The starting design was an antibody Fv directed at a type II toxin-antitoxin mRNA interferase toxin of the RelE/StbE family, from the Parcubacteria group. It sat across a stretch of target loop and the neighboring strands. All structures and outcomes here were computed, and their implications for binding have not been tested experimentally.

Target sequence: MRFRTHPVFDKEYAKLRAGEKMRFKIRRELFLKEPFHPLLHTHPLQGKYDGYWSINVGGNLRALYKYETSDSIVFSKIGTHHELFGS

Starting design: VH: QVQLVESGPEMRKPGESLKISCKTSGYTSKNKWIAWVRQLPGKGLQWMGIIYPDPSITRYHPSVQGHVTMSTDSSLTTAYLQWSSLKASDTGIYYCARNDLEDKRYLAFGSWGQGTLVTVSS VL: DIQLTQSPDSLAVSLGERATINCKSSQSLLYPDSGKNPLAWYQHKSGQPPKLLFFWNEPADSGVSDRFSGSGSGTDFTLTIDNLQAEDVALYYCQHSWNYLANFGQGTKLEIK

In silico complex, binder last:
Amino acid sequence: MRFRTHPVFDKEYAKLRAGEKMRFKIRRELFLKEPFHPLLHTHPLQGKYDGYWSINVGGNLRALYKYETSDSIVFSKIGTHHELFGS
Amino acid sequence: QVQLVESGPEMRKPGESLKISCKTSGYTSKNKWIAWVRQLPGKGLQWMGIIYPDPSITRYHPSVQGHVTMSTDSSLTTAYLQWSSLKASDTGIYYCARNDLEDKRYLAFGSWGQGTLVTVSS
Amino acid sequence: DIQLTQSPDSLAVSLGERATINCKSSQSLLYPDSGKNPLAWYQHKSGQPPKLLFFWNEPADSGVSDRFSGSGSGTDFTLTIDNLQAEDVALYYCQHSWNYLANFGQGTKLEIK
Repeated sequence: MRFRTHPVFDKEYAKLRAGEKMRFKIRRELFLKEPFHPLLHTHPLQGKYDGYWSINVGGNLRALYKYETSDSIVFSKIGTHHELFGS
Repeated sequence: QVQLVESGPEMRKPGESLKISCKTSGYTSKNKWIAWVRQLPGKGLQWMGIIYPDPSITRYHPSVQGHVTMSTDSSLTTAYLQWSSLKASDTGIYYCARNDLEDKRYLAFGSWGQGTLVTVSS
Repeated sequence: DIQLTQSPDSLAVSLGERATINCKSSQSLLYPDSGKNPLAWYQHKSGQPPKLLFFWNEPADSGVSDRFSGSGSGTDFTLTIDNLQAEDVALYYCQHSWNYLANFGQGTKLEIK
């Protein structure tokens, strides 16, 4: 599994606290190795995020991504559940 | 109201290829997890695998890994289960099922096809 | 790989009595972030496709009779059928989808005594 990041993700990521950045890096490595590991709770989204997927980064923090191919993804957004979904 | 309609019964000899289908009909959103489940003679239900149509993400049960291929059409309405070389031990009933849970974090299969009888004998 | 073991393999119960079917997983099915278990129960009658009865100990829809109930957490799960009716004769399966690599239990045959 290969990845890149979208500029929007990079901007949102830059605003995270150091601990949150570390948690993302750990969960990213887990995702690249085991994309459906239960801790990630990986799942497709619908509605305004149709075509995106979500992983759990710890606590209320979520990372959203899209597939470019079956083995290549783009991390597209990162934020709290409230920031991403309004609740 | 969602219906999964599978292709009709099949008779084949060992070593022959086969592709069976599962078509989603009715008013529904597309691109949902589709599972294949089989029942061999005298056995219980056996999970074969799951496919997310777009992107094509597959997860096979180890007992069928490398023996079958799951795929979908470009319209995301038809799922396929395919063998390149059937064995007599493949004789059984093959069901497709769809995950229609509102909470997309979890999987349970509430919509099922009627089953396809596959008979493999010399 | 998570294995599900059902007990008993076969069960005969008189009409109007209670049937109890157990399902045990080889490890906890609890999702840490939700506190829920991805375990389902299915009814399978001859000549029909399987029917989803329960997910997360909740009925799949309002069409599931209130005589059926699901319970349990972690590794131990139970399907209970009260006031057994002739129409309840079927095979019953538990099923998990932990990490999207699912397994069924071996099944429990329920018959009228």

Residues are numbered sequentially along each chain, without an antibody numbering scheme. Heavy-chain W33, Y52, P55, I57 and R59 together covered target F36, P44, W53 and Y67, a largely aromatic surface. In CDR-H3, heavy-chain K104 lay against target Q46, R105 against H41 and H43, and Y106 against H41. Light-chain Y31 also met target H41, while light-chain D33 hydrogen-bonded to H41 and N56. Light-chain W98 and N99 rested on target P38, and light-chain Y100 on F36.

Heavy-chain Y106->N underperformed the starting design in silico. The tyrosine had leaned against target H41, whereas the shorter asparagine found no lasting partner. Heavy-chain K104 picked up a contact with target H43, but this apparently did not make up for losing an aromatic ring beside a histidine.

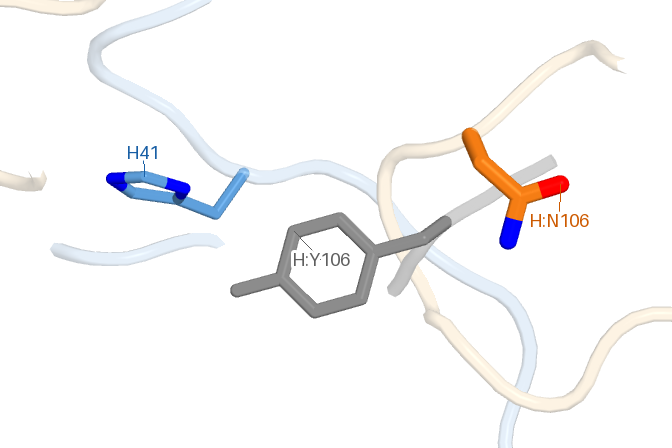
Heavy-chain Y106->N beside target H41, with the old side chain in gray, the new one in orange and target residues in blue. Only one of the repeated predictions is pictured each time, with dashes for its possible hydrogen bonds; a bond that most other predictions lack is treated as absent in the text.

The combination of heavy-chain W33->V + P55->M + R105->S underperformed by a wide margin in silico. The variant could not be placed reliably on the target. The original residues had engaged target F36 and W53, Y67, and H41 and H43, respectively, so much of the interface was altered at once and no single mutation could be blamed.

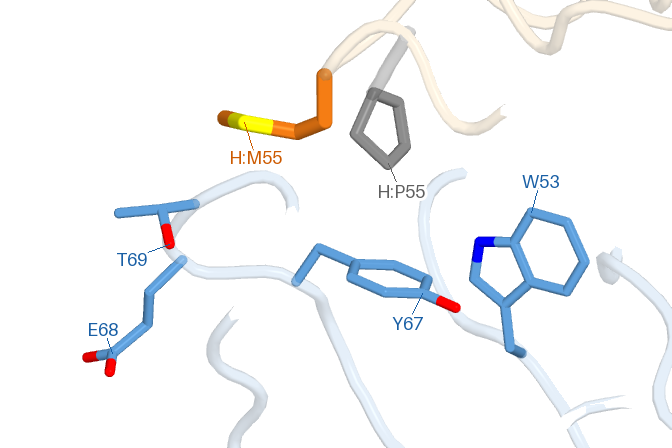
Heavy-chain P55->M with target W53, Y67, E68 and T69.

With heavy-chain I57->L, the variant outperformed the starting design in silico. The isoleucine had touched target F36, W53 and Y67. Leucine kept the latter two and exchanged F36 for S70, which heavy-chain P55 now reached as well. Moving the branch one carbon farther from the backbone may have improved the fit while preserving a hydrophobic group beside the aromatic rings. The mutation was carried forward.

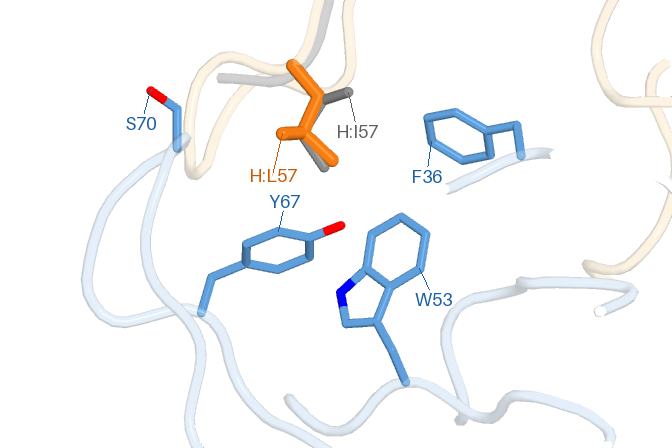
Heavy-chain I57->L among target F36, W53, Y67 and S70.

Heavy-chain K104->N + light-chain W98->Y + light-chain Y100->M outperformed the best design so far in silico, and all three were kept. The lysine had by then been lying against target P44; asparagine held that contact and added a hydrogen bond to the P44 backbone, a natural role for an amide. Light-chain Y98 still met target P38, and M100 still met F36. Heavy-chain L57 returned from target S70 to F36, which light-chain N99 ceased to touch. The new hydrogen bond was a plausible contributor, but the gain belonged to the set.

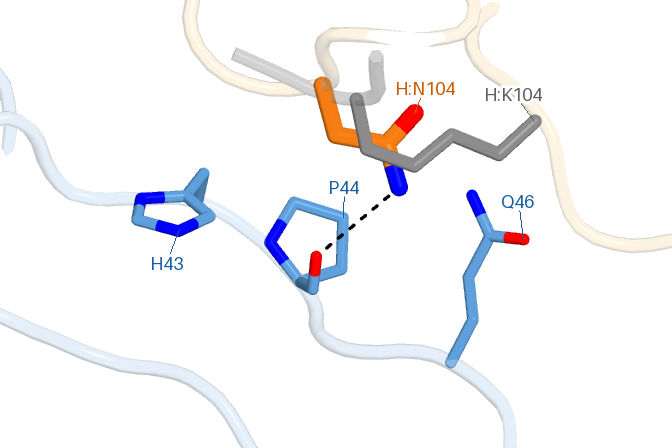
Heavy-chain K104->N near target H43, P44 and Q46.

Heavy-chain K30->R markedly underperformed the best design so far in silico. Neither residue made a persistent contact with the target, and the positive charge was conserved. The hydrogen bond from heavy-chain N104 to the target P44 backbone disappeared, hinting at an indirect effect on the loops, but the contacts offered little else to explain so large a decline.

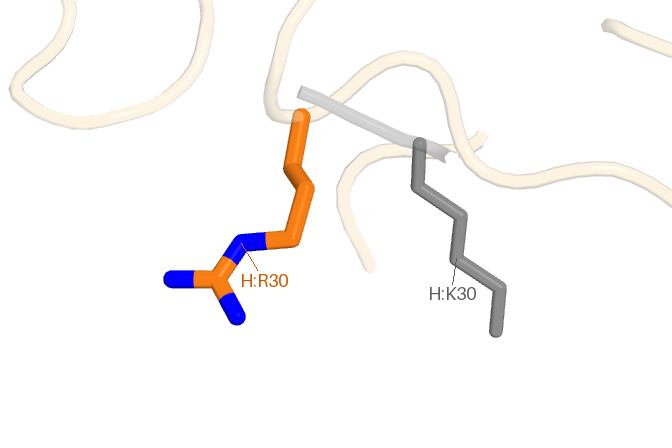
Heavy-chain K30->R, with no target residue close enough to be drawn.

The heavy-chain Y52->F variant underperformed sharply in silico. Phenylalanine lay against target P44 and W53 just as tyrosine had, yet heavy-chain N104 again lost its bond to the P44 backbone. The missing hydroxyl had no identified hydrogen bond to the target, so it may have helped to organize the surrounding antibody loops.

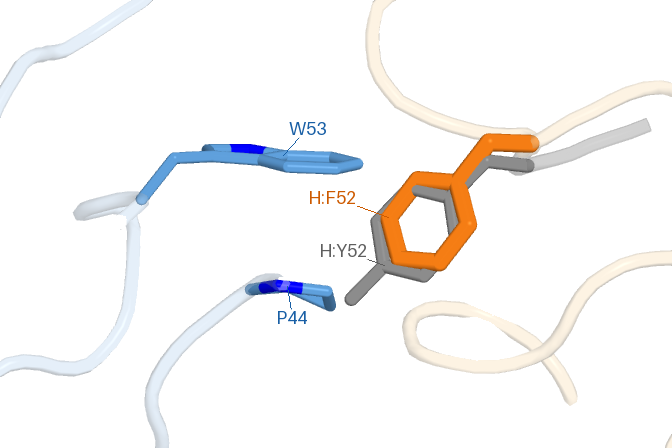
Heavy-chain Y52->F beside target P44 and W53.

At the same position, heavy-chain Y52->I also underperformed heavily in silico. Isoleucine retained target W53 but touched F36 in place of P44, and the antibody shifted on the target. Light-chain N99 left target P38 and gained a hydrogen bond to the F36 backbone, while the bonds from heavy-chain N104 to P44 and light-chain D33 to N56 were lost. Taken together, the two substitutions suggested that this site needed both the ring and the hydroxyl of tyrosine.

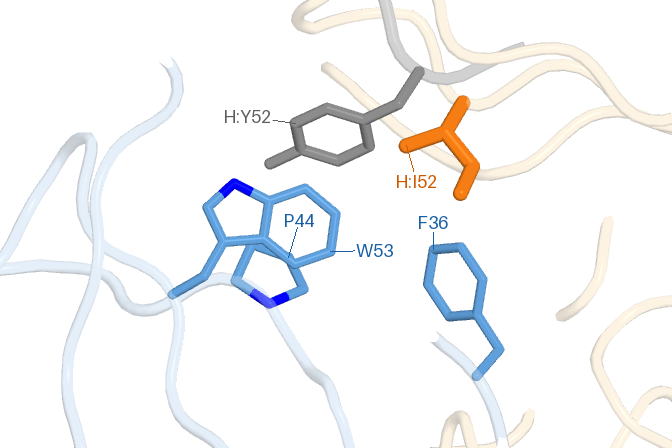
Heavy-chain Y52->I with target F36, P44 and W53.

Heavy-chain W33->L substantially underperformed the best design so far in silico. The broad indole had spanned target F36 and W53, whereas leucine only grazed P44. The antibody settled differently, with heavy-chain K32 and the backbones of L101 and E102 hydrogen-bonding to target Q46. Meanwhile heavy-chain L57 lost target F36, and light-chain D33 lost its bond to N56. New polar contacts seemed a poor substitute for tryptophan on the aromatic patch.

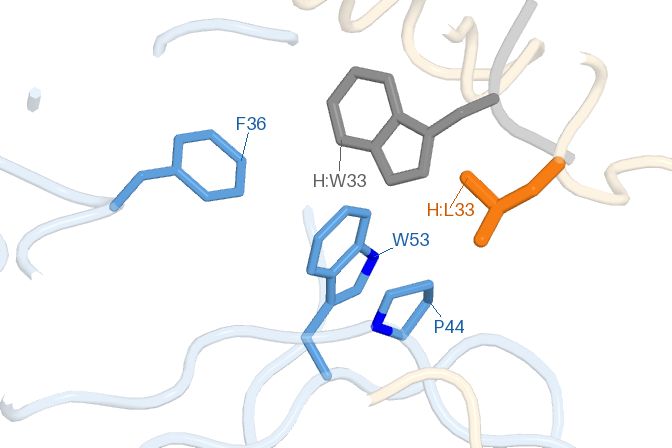
Heavy-chain W33->L near target F36, P44 and W53.

Introducing heavy-chain K32->Q + N104->E + R105->G gave a variant that underperformed considerably in silico. Glutamine lost the lysine's faint contact with target Q46. Glutamate lay against target H43, giving up the asparagine's contact and hydrogen bond with P44. Glycine merely brushed target H41, T42 and H43, where arginine had pressed against both histidines, and heavy-chain L57 slipped from target F36 to S70. The weakened hold of CDR-H3 was a likely cause, although the mutations were not separated.

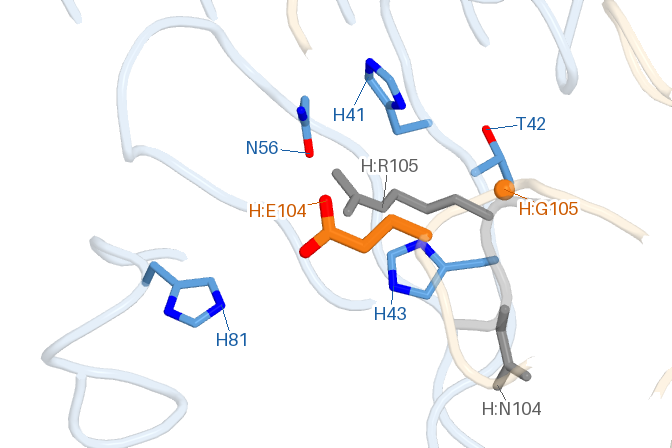
Heavy-chain N104->E + R105->G with target H41, T42, H43, N56 and H81, the earlier antibody superimposed on the new pose.

Heavy-chain D54->E + light-chain P38->G underperformed in silico. Neither position touched the target consistently, before or after, so the contacts did not account for the result. Replacing a rigid proline with glycine could have loosened CDR-L1, and the longer acid could have disturbed CDR-H2.

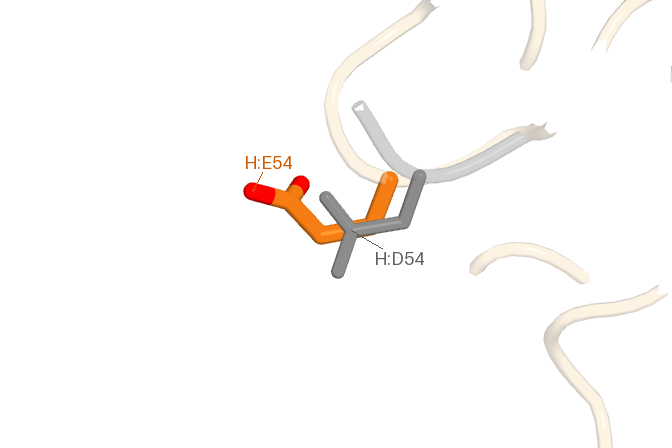
Heavy-chain D54->E, with no target residue within drawing range.

In silico, heavy-chain L101->R + light-chain N37->Y outperformed the best design so far, and the pair was retained. Neither the old nor the new side chains had a stable contact with the target, but the backbone of heavy-chain R105 gained a hydrogen bond to target H41. One or both mutations may have helped position CDR-H3 against the histidine-rich loop.

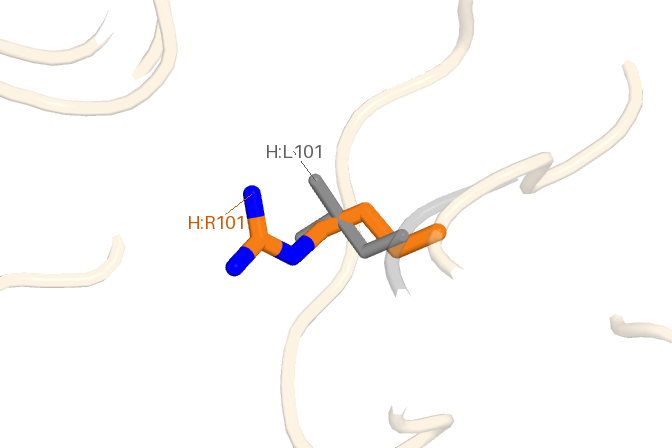
Heavy-chain L101->R, with no target residue near enough to appear.

Heavy-chain R59->F underperformed the updated design severely in silico. Both side chains rested against target F36, so the contacts did not reveal the cause. Although pairing two phenyl rings might look attractive, the arginine's flexibility, or the ability of its charged group to interact with an aromatic face, may have suited this site better.

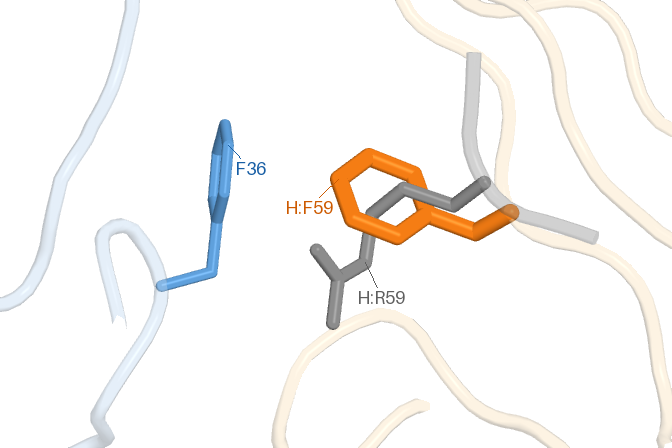
Heavy-chain R59->F beside target F36.

For heavy-chain Y106->L, the result was a variant that underperformed greatly in silico. Like asparagine earlier, leucine failed to keep the tyrosine's contact with target H41. The bond from the heavy-chain R105 backbone to H41 also vanished, and light-chain Y31 lost target P38, though light-chain N99 gained a hydrogen bond to the H37 backbone. With both a polar and an aliphatic replacement falling short, the reach and flat ring of tyrosine appeared to matter.

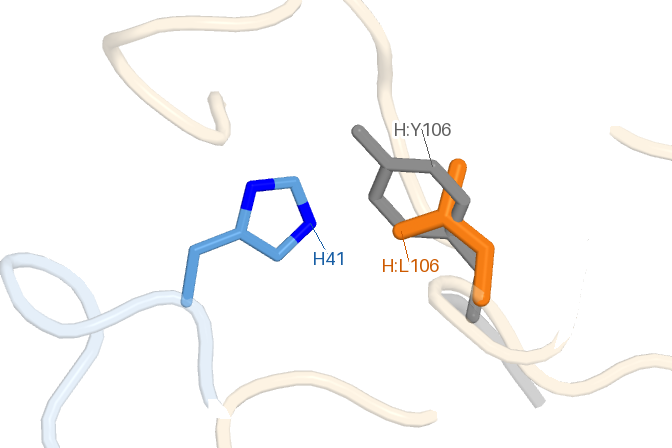
Heavy-chain Y106->L beside target H41.

Light-chain S34->D outperformed the best design so far in silico and was carried forward. Serine and aspartate both made only glancing contact with target H41, and no new bond accounted for the improvement. A second carboxylate next to light-chain D33 may have complemented the nearby histidines, particularly if they carried some positive charge.

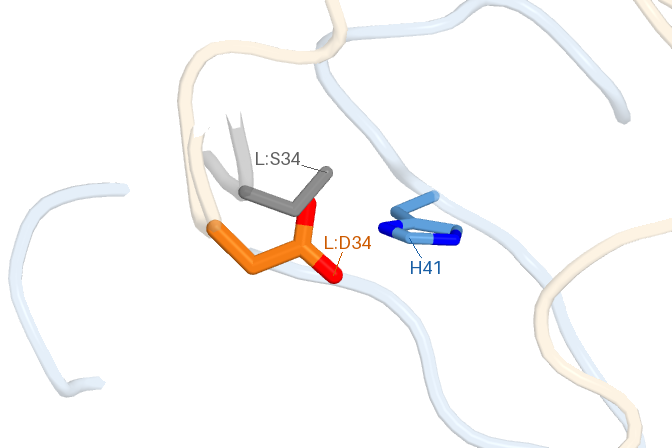
Light-chain S34->D near target H41.

The heavy-chain P55->H + R105->N variant underperformed by a large margin in silico. Histidine kept the proline's contact with target Y67 and traded S70 for T69. Arginine had lain against and hydrogen-bonded to both target H41 and H43, with its backbone also bonding to H41; asparagine engaged only H43. Light-chain D33 lost its bond to H41 too. The thinning of contacts around that histidine was a plausible explanation, but the loss of proline may also have contributed.

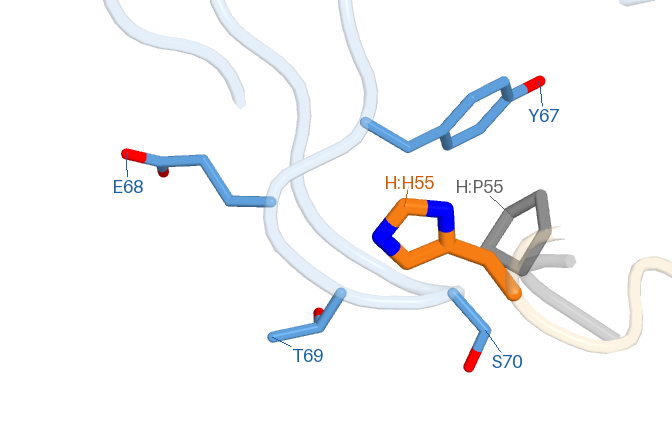
Heavy-chain P55->H with target Y67, E68, T69 and S70.

Heavy-chain L57->Y + heavy-chain D103->G + light-chain Y31->K underperformed badly in silico. No dependable placement on the target emerged. Leucine had fitted against target F36 and W53, aspartate had skimmed H43 and Q46, and tyrosine had bridged P38 and H41. Crowding of the aromatic patch, a looser CDR-H3 and a positive charge near H41 were all possible causes.

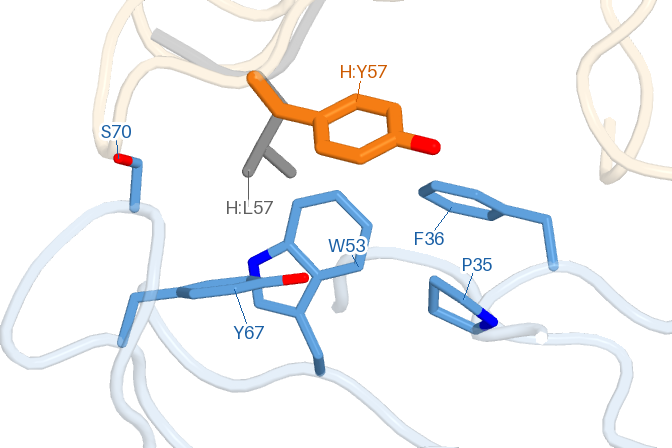
Heavy-chain L57->Y with target P35, F36, W53, Y67 and S70, the variant superimposed on the earlier design's pose.

The best design overall combined heavy-chain I57->L + L101->R + K104->N with light-chain S34->D + N37->Y + W98->Y + Y100->M. It far outperformed the starting design in silico, and its interface was predicted with confidence.

Final design: VH: QVQLVESGPEMRKPGESLKISCKTSGYTSKNKWIAWVRQLPGKGLQWMGIIYPDPSLTRYHPSVQGHVTMSTDSSLTTAYLQWSSLKASDTGIYYCARNDREDNRYLAFGSWGQGTLVTVSS VL: DIQLTQSPDSLAVSLGERATINCKSSQSLLYPDDGKYPLAWYQHKSGQPPKLLFFWNEPADSGVSDRFSGSGSGTDFTLTIDNLQAEDVALYYCQHSYNMLANFGQGTKLEIK

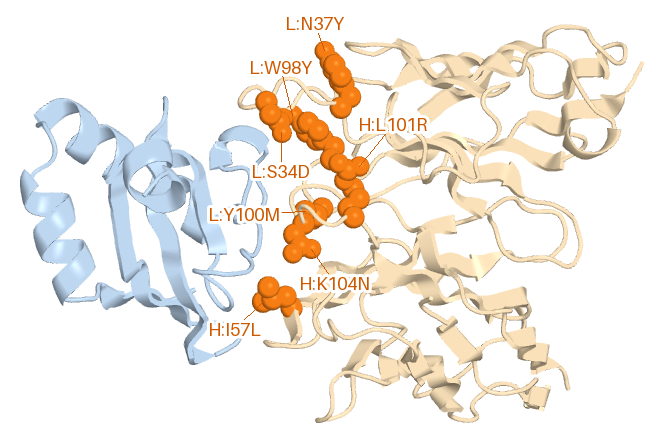
The final complex, with the target in pale blue, the antibody in pale orange and side chains that differ from the start as orange spheres.

The predictions favored a binder that covered two regions of this target. On the surface formed by target F36, P44, W53 and Y67, they favored tryptophan at heavy-chain 33, tyrosine at 52, leucine at 57 and arginine at 59. Heavy-chain P55 and light-chain M100 completed that cover, although their individual contributions were not isolated.

Around target P38, H41 and H43, the preferred arrangement combined aromatic rings with hydrogen-bonding groups: heavy-chain Y106 and light-chain Y31 against H41, light-chain Y98 against P38, the long heavy-chain R105 reaching both histidines, and acidic residues at light-chain 33 and 34. At the edge, heavy-chain N104 touched target P44, though its hydrogen bond was absent from the final model, and the heavy-chain E102 backbone bonded to target Q46.

The predictions argued against shrinking heavy-chain W33 or Y106, removing the hydroxyl or ring of Y52, and exchanging R59 for phenylalanine. Every combination that shortened heavy-chain R105 also fared poorly. Positions away from the target called for care as well: heavy-chain 101 and light-chain 37 improved the design when changed together, while even a conservative substitution at heavy-chain 30 carried a large predicted cost.